The starting design was a 112-residue nanobody set against a single-stranded DNA-binding protein from Nocardiaceae, possibly one domain of it.

Target sequence: MAEAPDPDRENPAAYEVLSERDFALLVKDPDSAVGRKIVLFGVVTQFDAATGTRQFRADTGPIQLESAYAYNQNTAVEARDAALVADVVEDDVVKMYVEVGGSVSYDTQIGGRTTVPGVIVNMIEIVD

Starting nanobody: EVQLVESGGGLVQAGGSLRLSCVASGITDSGSFMAWYRQPPGNERDWVATIGSGGTFYADSVKGRFTVSRDNAKNTLYLQMNSLEPEDTATYYCWDARYDIWGQGTLVTVSS

A model of the two together, with the target as the first chain:
């Protein structure tokens, strides 16, 4: 389905930097936040054939942390365009400009279901 | 470390043209998003243009008049500004998304 034009998609100033509290509130009900543009930081935890060419999993947070291990919000991530993430691999630490897509559910390897926030990446940087 | 230095600002008559430069000292990634912003006197900083791996993007107010480009061999970001209007008067800043750094700005004054 064709998307409507979005003149702010590549405008970094249109993306909110959330406090820890506001991020926690967003994560409690991502469906109510669909369409919000926010900045996320995180570490890529899975990006392989099972996730796809532009879909990956990351542990995220609203602020940049000193340790990749400190990110603790499991997040389903889809890139708007596969080219954005062509150089992104598992264990990369990233800064992302995302649109909230709502909740995403999937079956775990142990037979249960997990529900996490889902986001669409419009701009991404690998950070050191 | 990476630093950004803008230049090329000045006084220009309406209808005129100006080319801004932003030189990055240090290593830059050709795929990194970079942007131009402007801050009119007494106002908030406004987005002008973004360049990244997927192309170039512009605020509606400058489309067709401004062109962002870069020369990776020189670590330099450019903003070509044509058909300037008094409303374009502002301090122009470049910004690098990977390092989250700003230049100190270059003043553009457009007289009527």
């Amino acid at each position: 389905m064709a998307e409507a034009p979005d003149p702010d998609r590549e405008n970094p100033a249109a993306y909110e930097v959330l406090s820890e509290r506001d991020f926690a509130l967003l994560v409690k009900d991502p469906d109510s936040a669909v369409g919000r543009k926010i900045v996320l930081f995180g570490v890529v935890t899975q990006f392989d054939a099972a996730t796809g060419t532009r879909q990956f999993r990351a542990d995220t947070g609203p602020i940049q942390l000193e340790s990749a291990y400190a990110y603790n919000q499991n997040t389903a991530v889809e890139a708007r365009d596969a080219a954005l993430v062509a150089d992104v691999v598992e264990d990369d630490v990233v800064k992302m400009y995302v649109e909230v897509g709502g909740s995403v559910s999937y079956d775990t390897q142990i037979g249960g279901r997990t529900t996490v926030p889902g986001v669409i990446v419009n701009m991404i940087e690998i950070v050191d | 470390e990476v630093q950004l230095v803008e230049s090329g600002g000045g006084l220009v008559q309406a209808g005129g043209s100006l080319r801004l430069s932003c030189v990055a000292s240090g290593i830059t990634d050709s795929g990194s998003f970079m942007a131009w912003y402007r801050q009119p006197p007494g106002n908030e900083r406004d987005w002008v243009a973004t360049i990244g791996s997927g192309g170039t993007f512009y605020a509606d107010s400058v489309k067709g008049r401004f062109t962002v480009s870069r020369d990776n061999a020189k670590n330099t970001l450019y903003l070509q500004m044509n058909s300037l209007e008094p409303e374009d008067t502002a301090t122009y800043y470049c910004w690098d998304a990977r390092y989250d750094i700003w230049g100190q700005g270059t003043l553009v004054t457009v007289s009527s």

All structures and binding effects here were model predictions, and experiments might show otherwise. Numbering is sequential along each chain and follows no antibody scheme. Residues belong to the binder unless marked as the target's.

The nanobody covered two patches. At one, framework W47 lay against target E10 and N11, framework Y37 hydrogen-bonded to the backbone of target A13, and T50 and F57 of CDR2 met target E10. At the other, S32 and F33 of CDR1 and A97 and R98 of CDR3 gathered around target E125, on a strand. W95 of CDR3 bridged the patches, touching target P12 and Y97.

Introduced into this binder, F33H+R98V was a predicted setback for binding. F33 had rested on target L84, M123 and E125, while R98 hydrogen-bonded to the backbone of target I126. The variant had no reliable placement, and either the more polar ring or the loss of arginine could have been responsible.

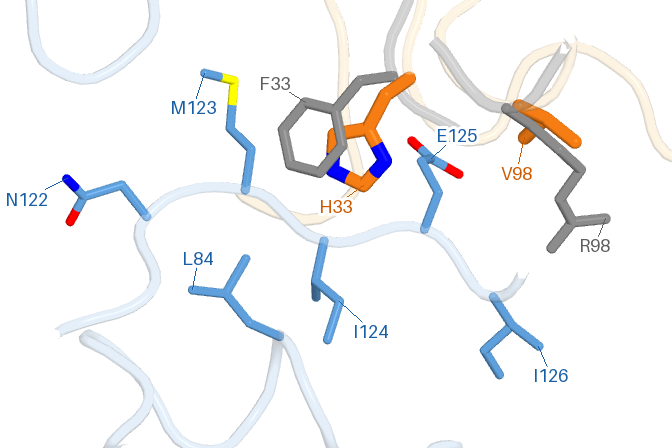
F33H+R98V is laid onto the earlier pose, with old side chains gray, new ones orange and target residues, including L84, M123, E125 and I126, blue. The close-ups each come from a single predicted structure, whose polar contacts are dashed; the description keeps to bonds found in a majority of the models.

S32L+F33N versus the best design so far gave the predicted advantage to the existing design. Leucine could not supply serine's hydrogen bond to target E125, and asparagine offered little nonpolar surface for target L84 and M123. Both explanations were inferences, since the new pose was uncertain.

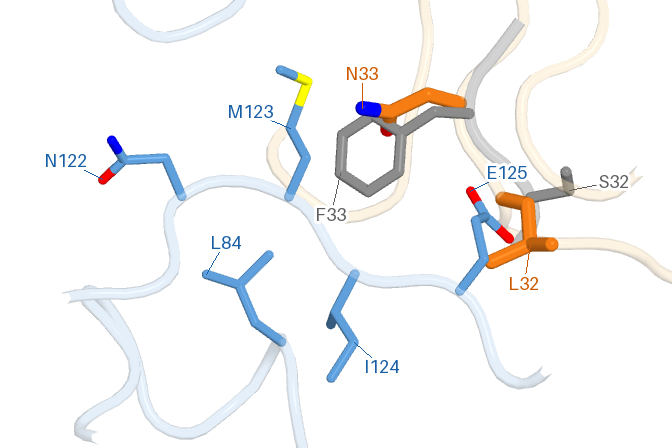
S32L+F33N is overlaid on the earlier pose beside target L84, M123 and E125.

Carrying A97V+D100Q, the binder was expected to bind worse than the best design so far. In CDR3, A97 had sat against target E125, and D100 had only grazed target K95. Valine added branched bulk and glutamine removed a charge, but without a dependable structure neither could be singled out.

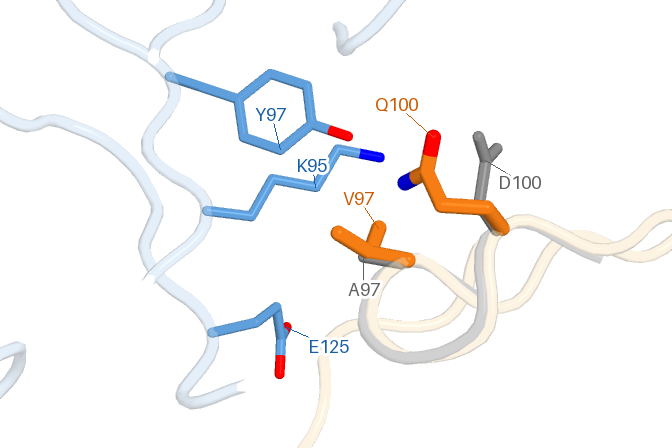
A97V+D100Q is placed on the earlier pose near target K95, Y97 and E125.

The pair S32Y+F57M set modelled binding back. It put a large ring where serine had bonded to target E125, and a flexible chain where phenylalanine had lain against target E10. Where the new side chains settled was unclear.

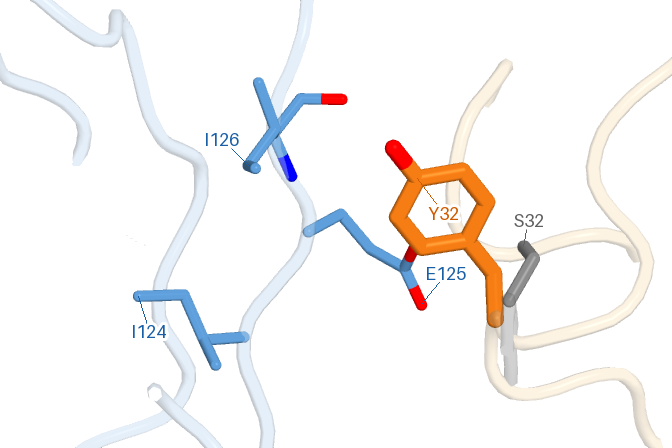
S32Y is laid onto the earlier pose beside target I124, E125 and I126.

Between F57L alone and the best design so far, the prediction favored the latter. The variant could not be placed with confidence. Leucine kept the position hydrophobic, so the loss suggested that a broad, flat ring made a better resting surface for target E10.

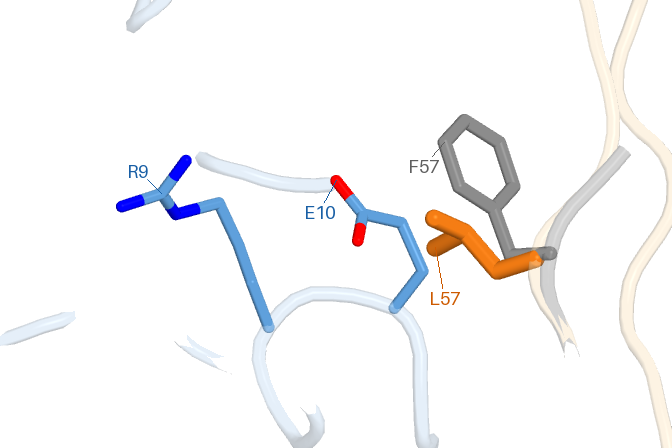
F57L is overlaid on the earlier pose near target R9 and E10.

With S32N+A97S, the binder was predicted to bind better, and both replacements were carried forward. The hydroxyl of S97 turned a simple contact with target E125 into a hydrogen bond. N32 bonded to the backbone of target I124 and, through its own backbone, to target E125. Hydrogen bonds from the F33 backbone to target E125 and from R98 to target I126 were lost, so the new polar network apparently outweighed them, though neither replacement could claim the gain alone.

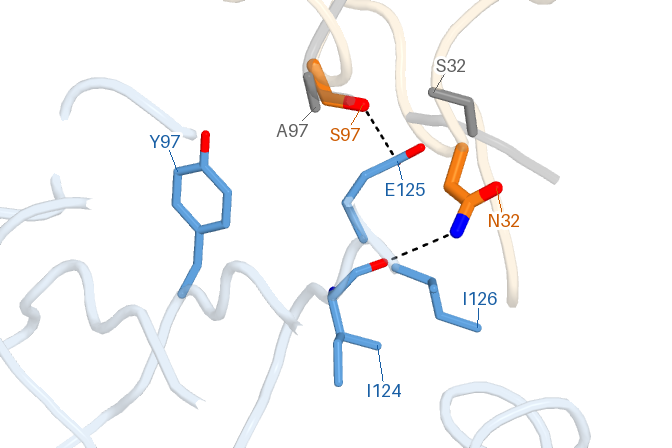
S32N+A97S is shown with target Y97, I124, E125 and I126.

Introduced into this new best design, T50S+D100E was a large computed setback. T50 had touched target E10 and bonded to its backbone, and D100 by now formed a salt bridge with target K95. Both replacements kept their functional groups, yet no trustworthy pose emerged, suggesting that shape or reach mattered at one site or both.

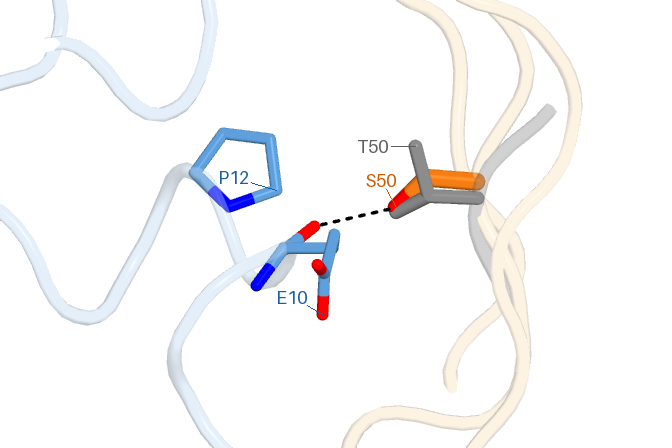
T50S is shown beside target E10 and P12.

F33K versus the best design so far left the variant far behind in predicted binding, with no settled placement. Phenylalanine had leaned on target M123. Lysine probably fared poorly because burying a charge against methionine costs hydration and offers no compensating partner.

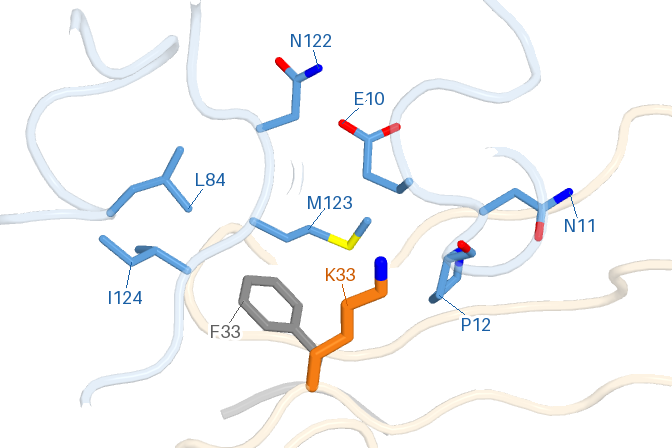
F33K is laid onto the earlier pose among target P12, L84, M123 and I124.

Carrying D100Q, the binder was expected to bind far worse. Glutamine can form hydrogen bonds, but its neutral amide could not preserve the salt bridge to target K95. That was a plausible cause, although the variant's own contacts were unresolved.

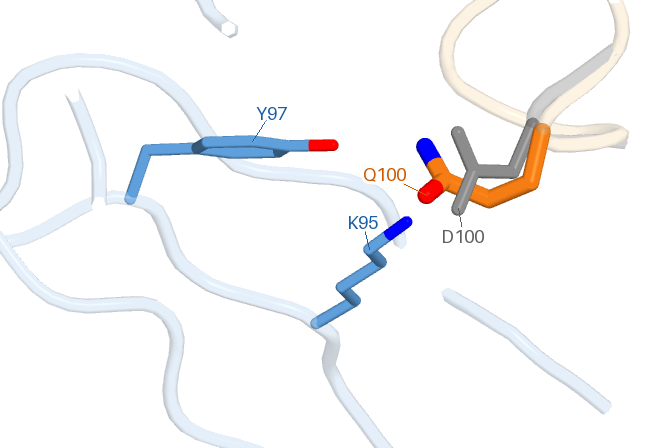
D100Q is placed on the earlier pose near target K95 and Y97.

At the same position, D100G was a severe setback for modelled binding and left the pose in doubt. Glycine removed the carboxylate facing target K95 and may have loosened CDR3. Together with the glutamine and glutamate variants, it pointed to a preference for the short, charged aspartate.

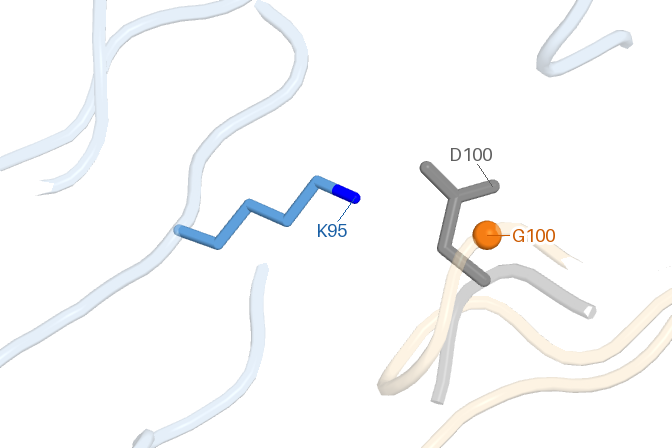
D100G is shown with target K95.

F33L against the best design so far gave a large predicted advantage to the variant, and leucine was kept. L33 retained the contact with target M123, added target Y97 and made a backbone hydrogen bond to target E125. Although N32 lost its hold on the strand, S53 gained a bond to the backbone of target L84, and S97 gained bonds to target K95 and Y97. A smaller, still hydrophobic side chain seemed to let all three loops seat more favorably.

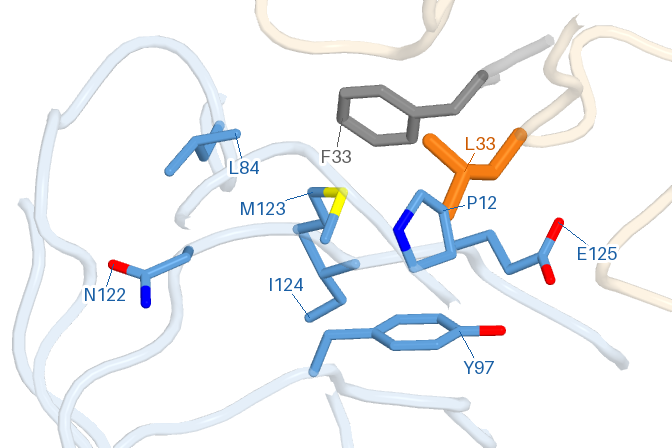
F33L is shown among target L84, Y97, M123 and E125.

Added to that design, T50N+W95M was a major predicted setback. T50 had bonded to the backbone of target E10, and W95 had rested on target P12. Aromatic faces suit proline rings, so methionine may have been a poor substitute, but the uncertain pose left asparagine equally suspect.

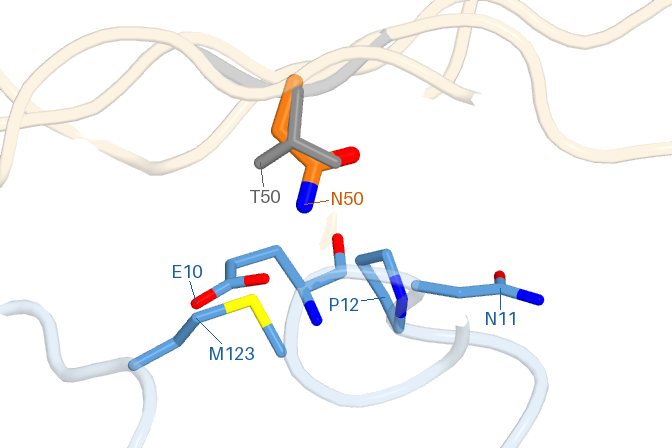
T50N is overlaid on the earlier pose near target E10, N11 and P12.

G54S versus the best design so far was about a tie in computed binding, and glycine stayed. In CDR2, serine made fuller contact with target L84, which glycine had only brushed. A small polar group presumably gained little from meeting a leucine.

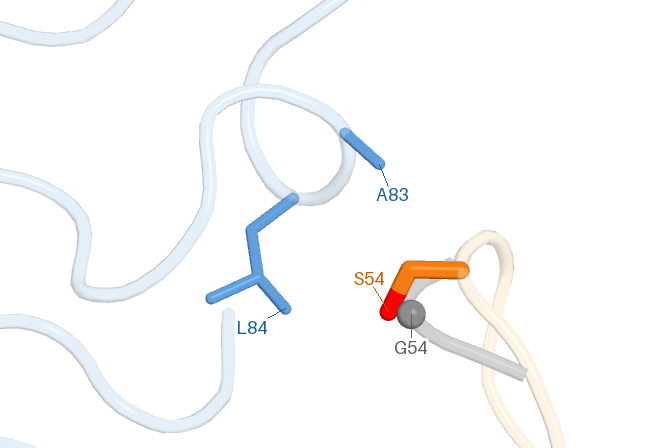
G54S is shown beside target A83 and L84.

With N32Y+S97W, the binder was predicted to bind far worse and had no convincing pose. N32 had made only glancing contact with target E125, whereas S97 had hydrogen-bonded to target K95, Y97 and E125. Trading its hydroxyl for a bulky indole was a likely cost, though the tyrosine may have contributed.

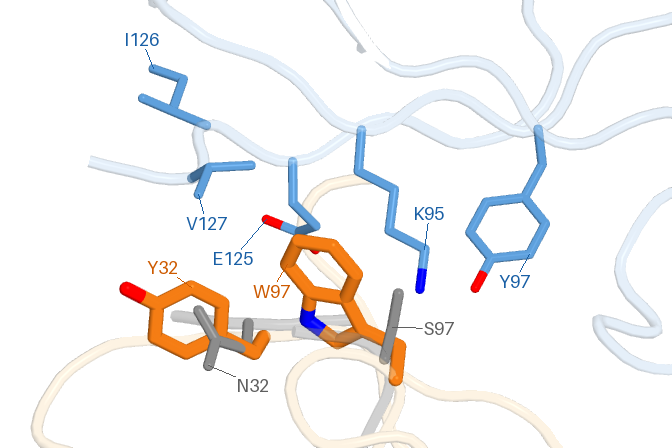
N32Y+S97W is shown with target K95, Y97, E125 and V127.

Introduced together, S53T+S97Y sharply reduced expected binding. S53 had bonded to the backbones of target L84 and I124, while threonine merely skimmed the surface. The new tyrosine kept the backbone bond to target K95 but lost serine's bonds to target Y97 and E125. R98 also lost contacts with target E125 and V127, although L33 gained some with target E125. Larger side chains apparently could not position their hydroxyls as the serines had.

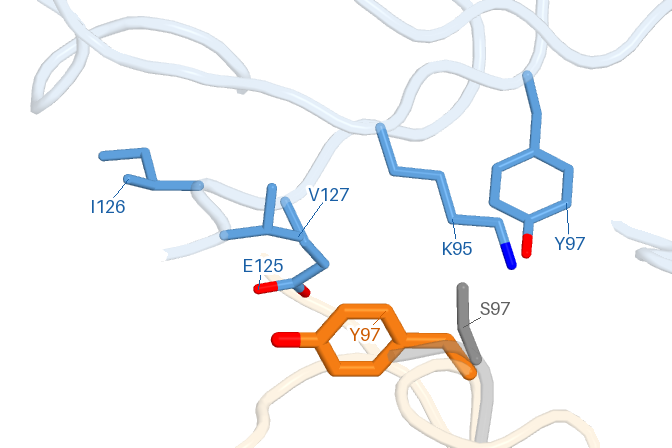
The binder's S97Y is shown beside target K95, Y97 and E125.

L33H+F57I against the best design so far gave a wide predicted advantage to the existing design. Histidine brought polarity to the contact with target Y97 and M123, and isoleucine removed the ring beside target E10. Both echoed earlier losses, but no reliable structure showed which mattered more.

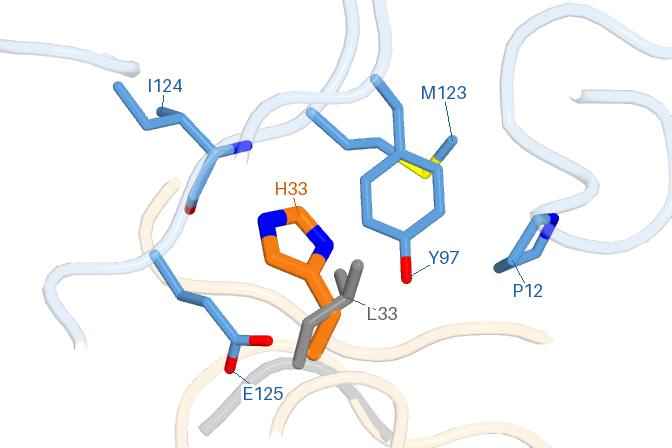
L33H is laid onto the earlier pose near target Y97, M123 and E125.

Carrying L33V+S53G, the binder bound worse in the model. Valine kept the contact with target M123 and the backbone bond to target E125, but no longer reached target Y97. Glycine gave up serine's bonds to target L84 and I124. Either shortening could have accounted for the decline.

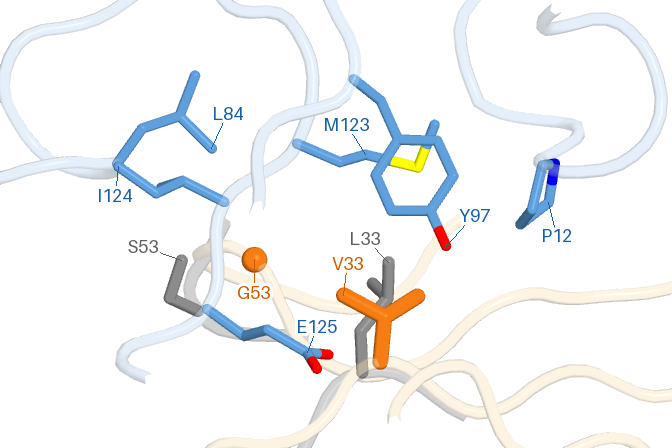
L33V+S53G is shown among target L84, Y97, M123 and I124.

In CDR2, G55L was a large setback for predicted binding. Glycine had made no consistent contact, and leucine reached A83 and L84 on a target helix. However, hydrogen bonds disappeared between S53 and target L84, S97 and target Y97, and R98 and target E125. The new hydrophobic contact seemed to come at the price of disturbing the wider interface.

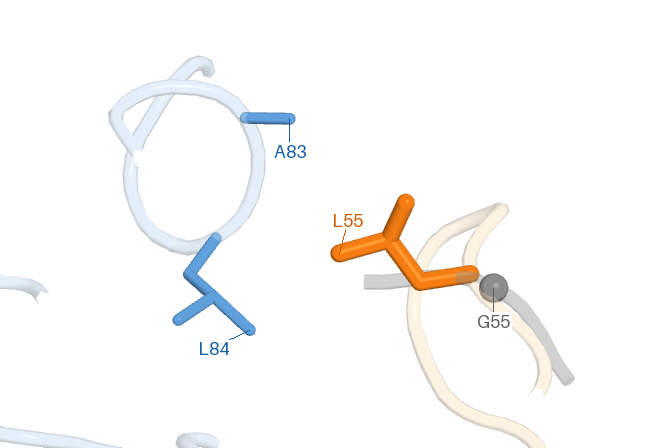
G55L is shown beside target A83 and L84.

G52V+G55L versus the best design so far gave the predicted advantage to the variant, and both replacements were kept. L55 again met target A83 and L84, while V52, replacing another glycine without a steady partner, also settled against target L84. This time those hydrogen-bond losses did not appear, and N32 gained a backbone bond to target E125. Since G55L alone had been harmful, valine made the difference, perhaps by supporting a loop shape that accommodated leucine. Whether G52V would have helped alone was not tested.

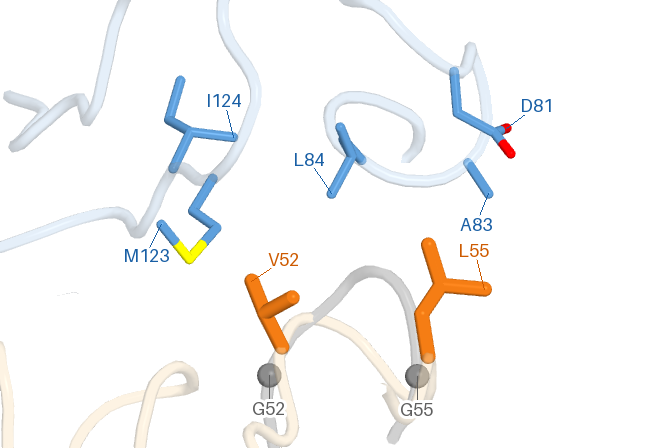
G52V+G55L is shown with target D81, A83, L84 and M123.

The best design overall carried S32N+F33L+G52V+G55L+A97S. It was predicted to bind far better than the start, with a confidently modelled interface.

Final nanobody: EVQLVESGGGLVQAGGSLRLSCVASGITDSGNLMAWYRQPPGNERDWVATIVSGLTFYADSVKGRFTVSRDNAKNTLYLQMNSLEPEDTATYYCWDSRYDIWGQGTLVTVSS

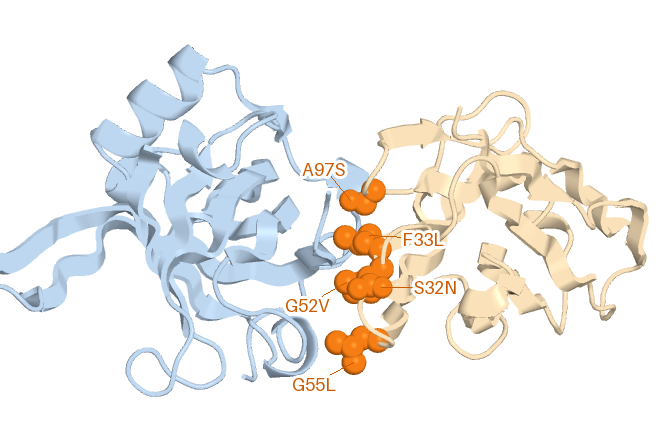
The whole final complex is shown with the target pale blue, the binder pale orange and side chains that differ from the start as orange spheres.

Along the target's strands, the predictions favored modest side chains that left room for hydrogen bonds. Leucine at binder position 33 suited target Y97 and M123, and serine at binder position 97 bonded to target K95, Y97 and E125. The backbones of N32, L33 and R98 also engaged target E125. At the helix bearing target A83 and L84, the predictions favored hydrophobic cover from V52 and L55 together. Around target residues 10 to 13, the best design retained the aromatic Y37, W47, F57 and W95 and the hydrogen-bonding T50, though only F57 was tested alone. Aspartate at binder position 100 was preferred where tested, even though its salt bridge was not among the final contacts.

The changes to avoid, on these predictions, were polar or charged side chains at binder position 33, bulk at 97, loss of the ring at 57, replacement of S53 or D100, and L55 without V52. Several of those warnings rested on paired replacements and were correspondingly less certain. Across the interface, added contact was favored when the surrounding hydrogen-bond network held or re-formed.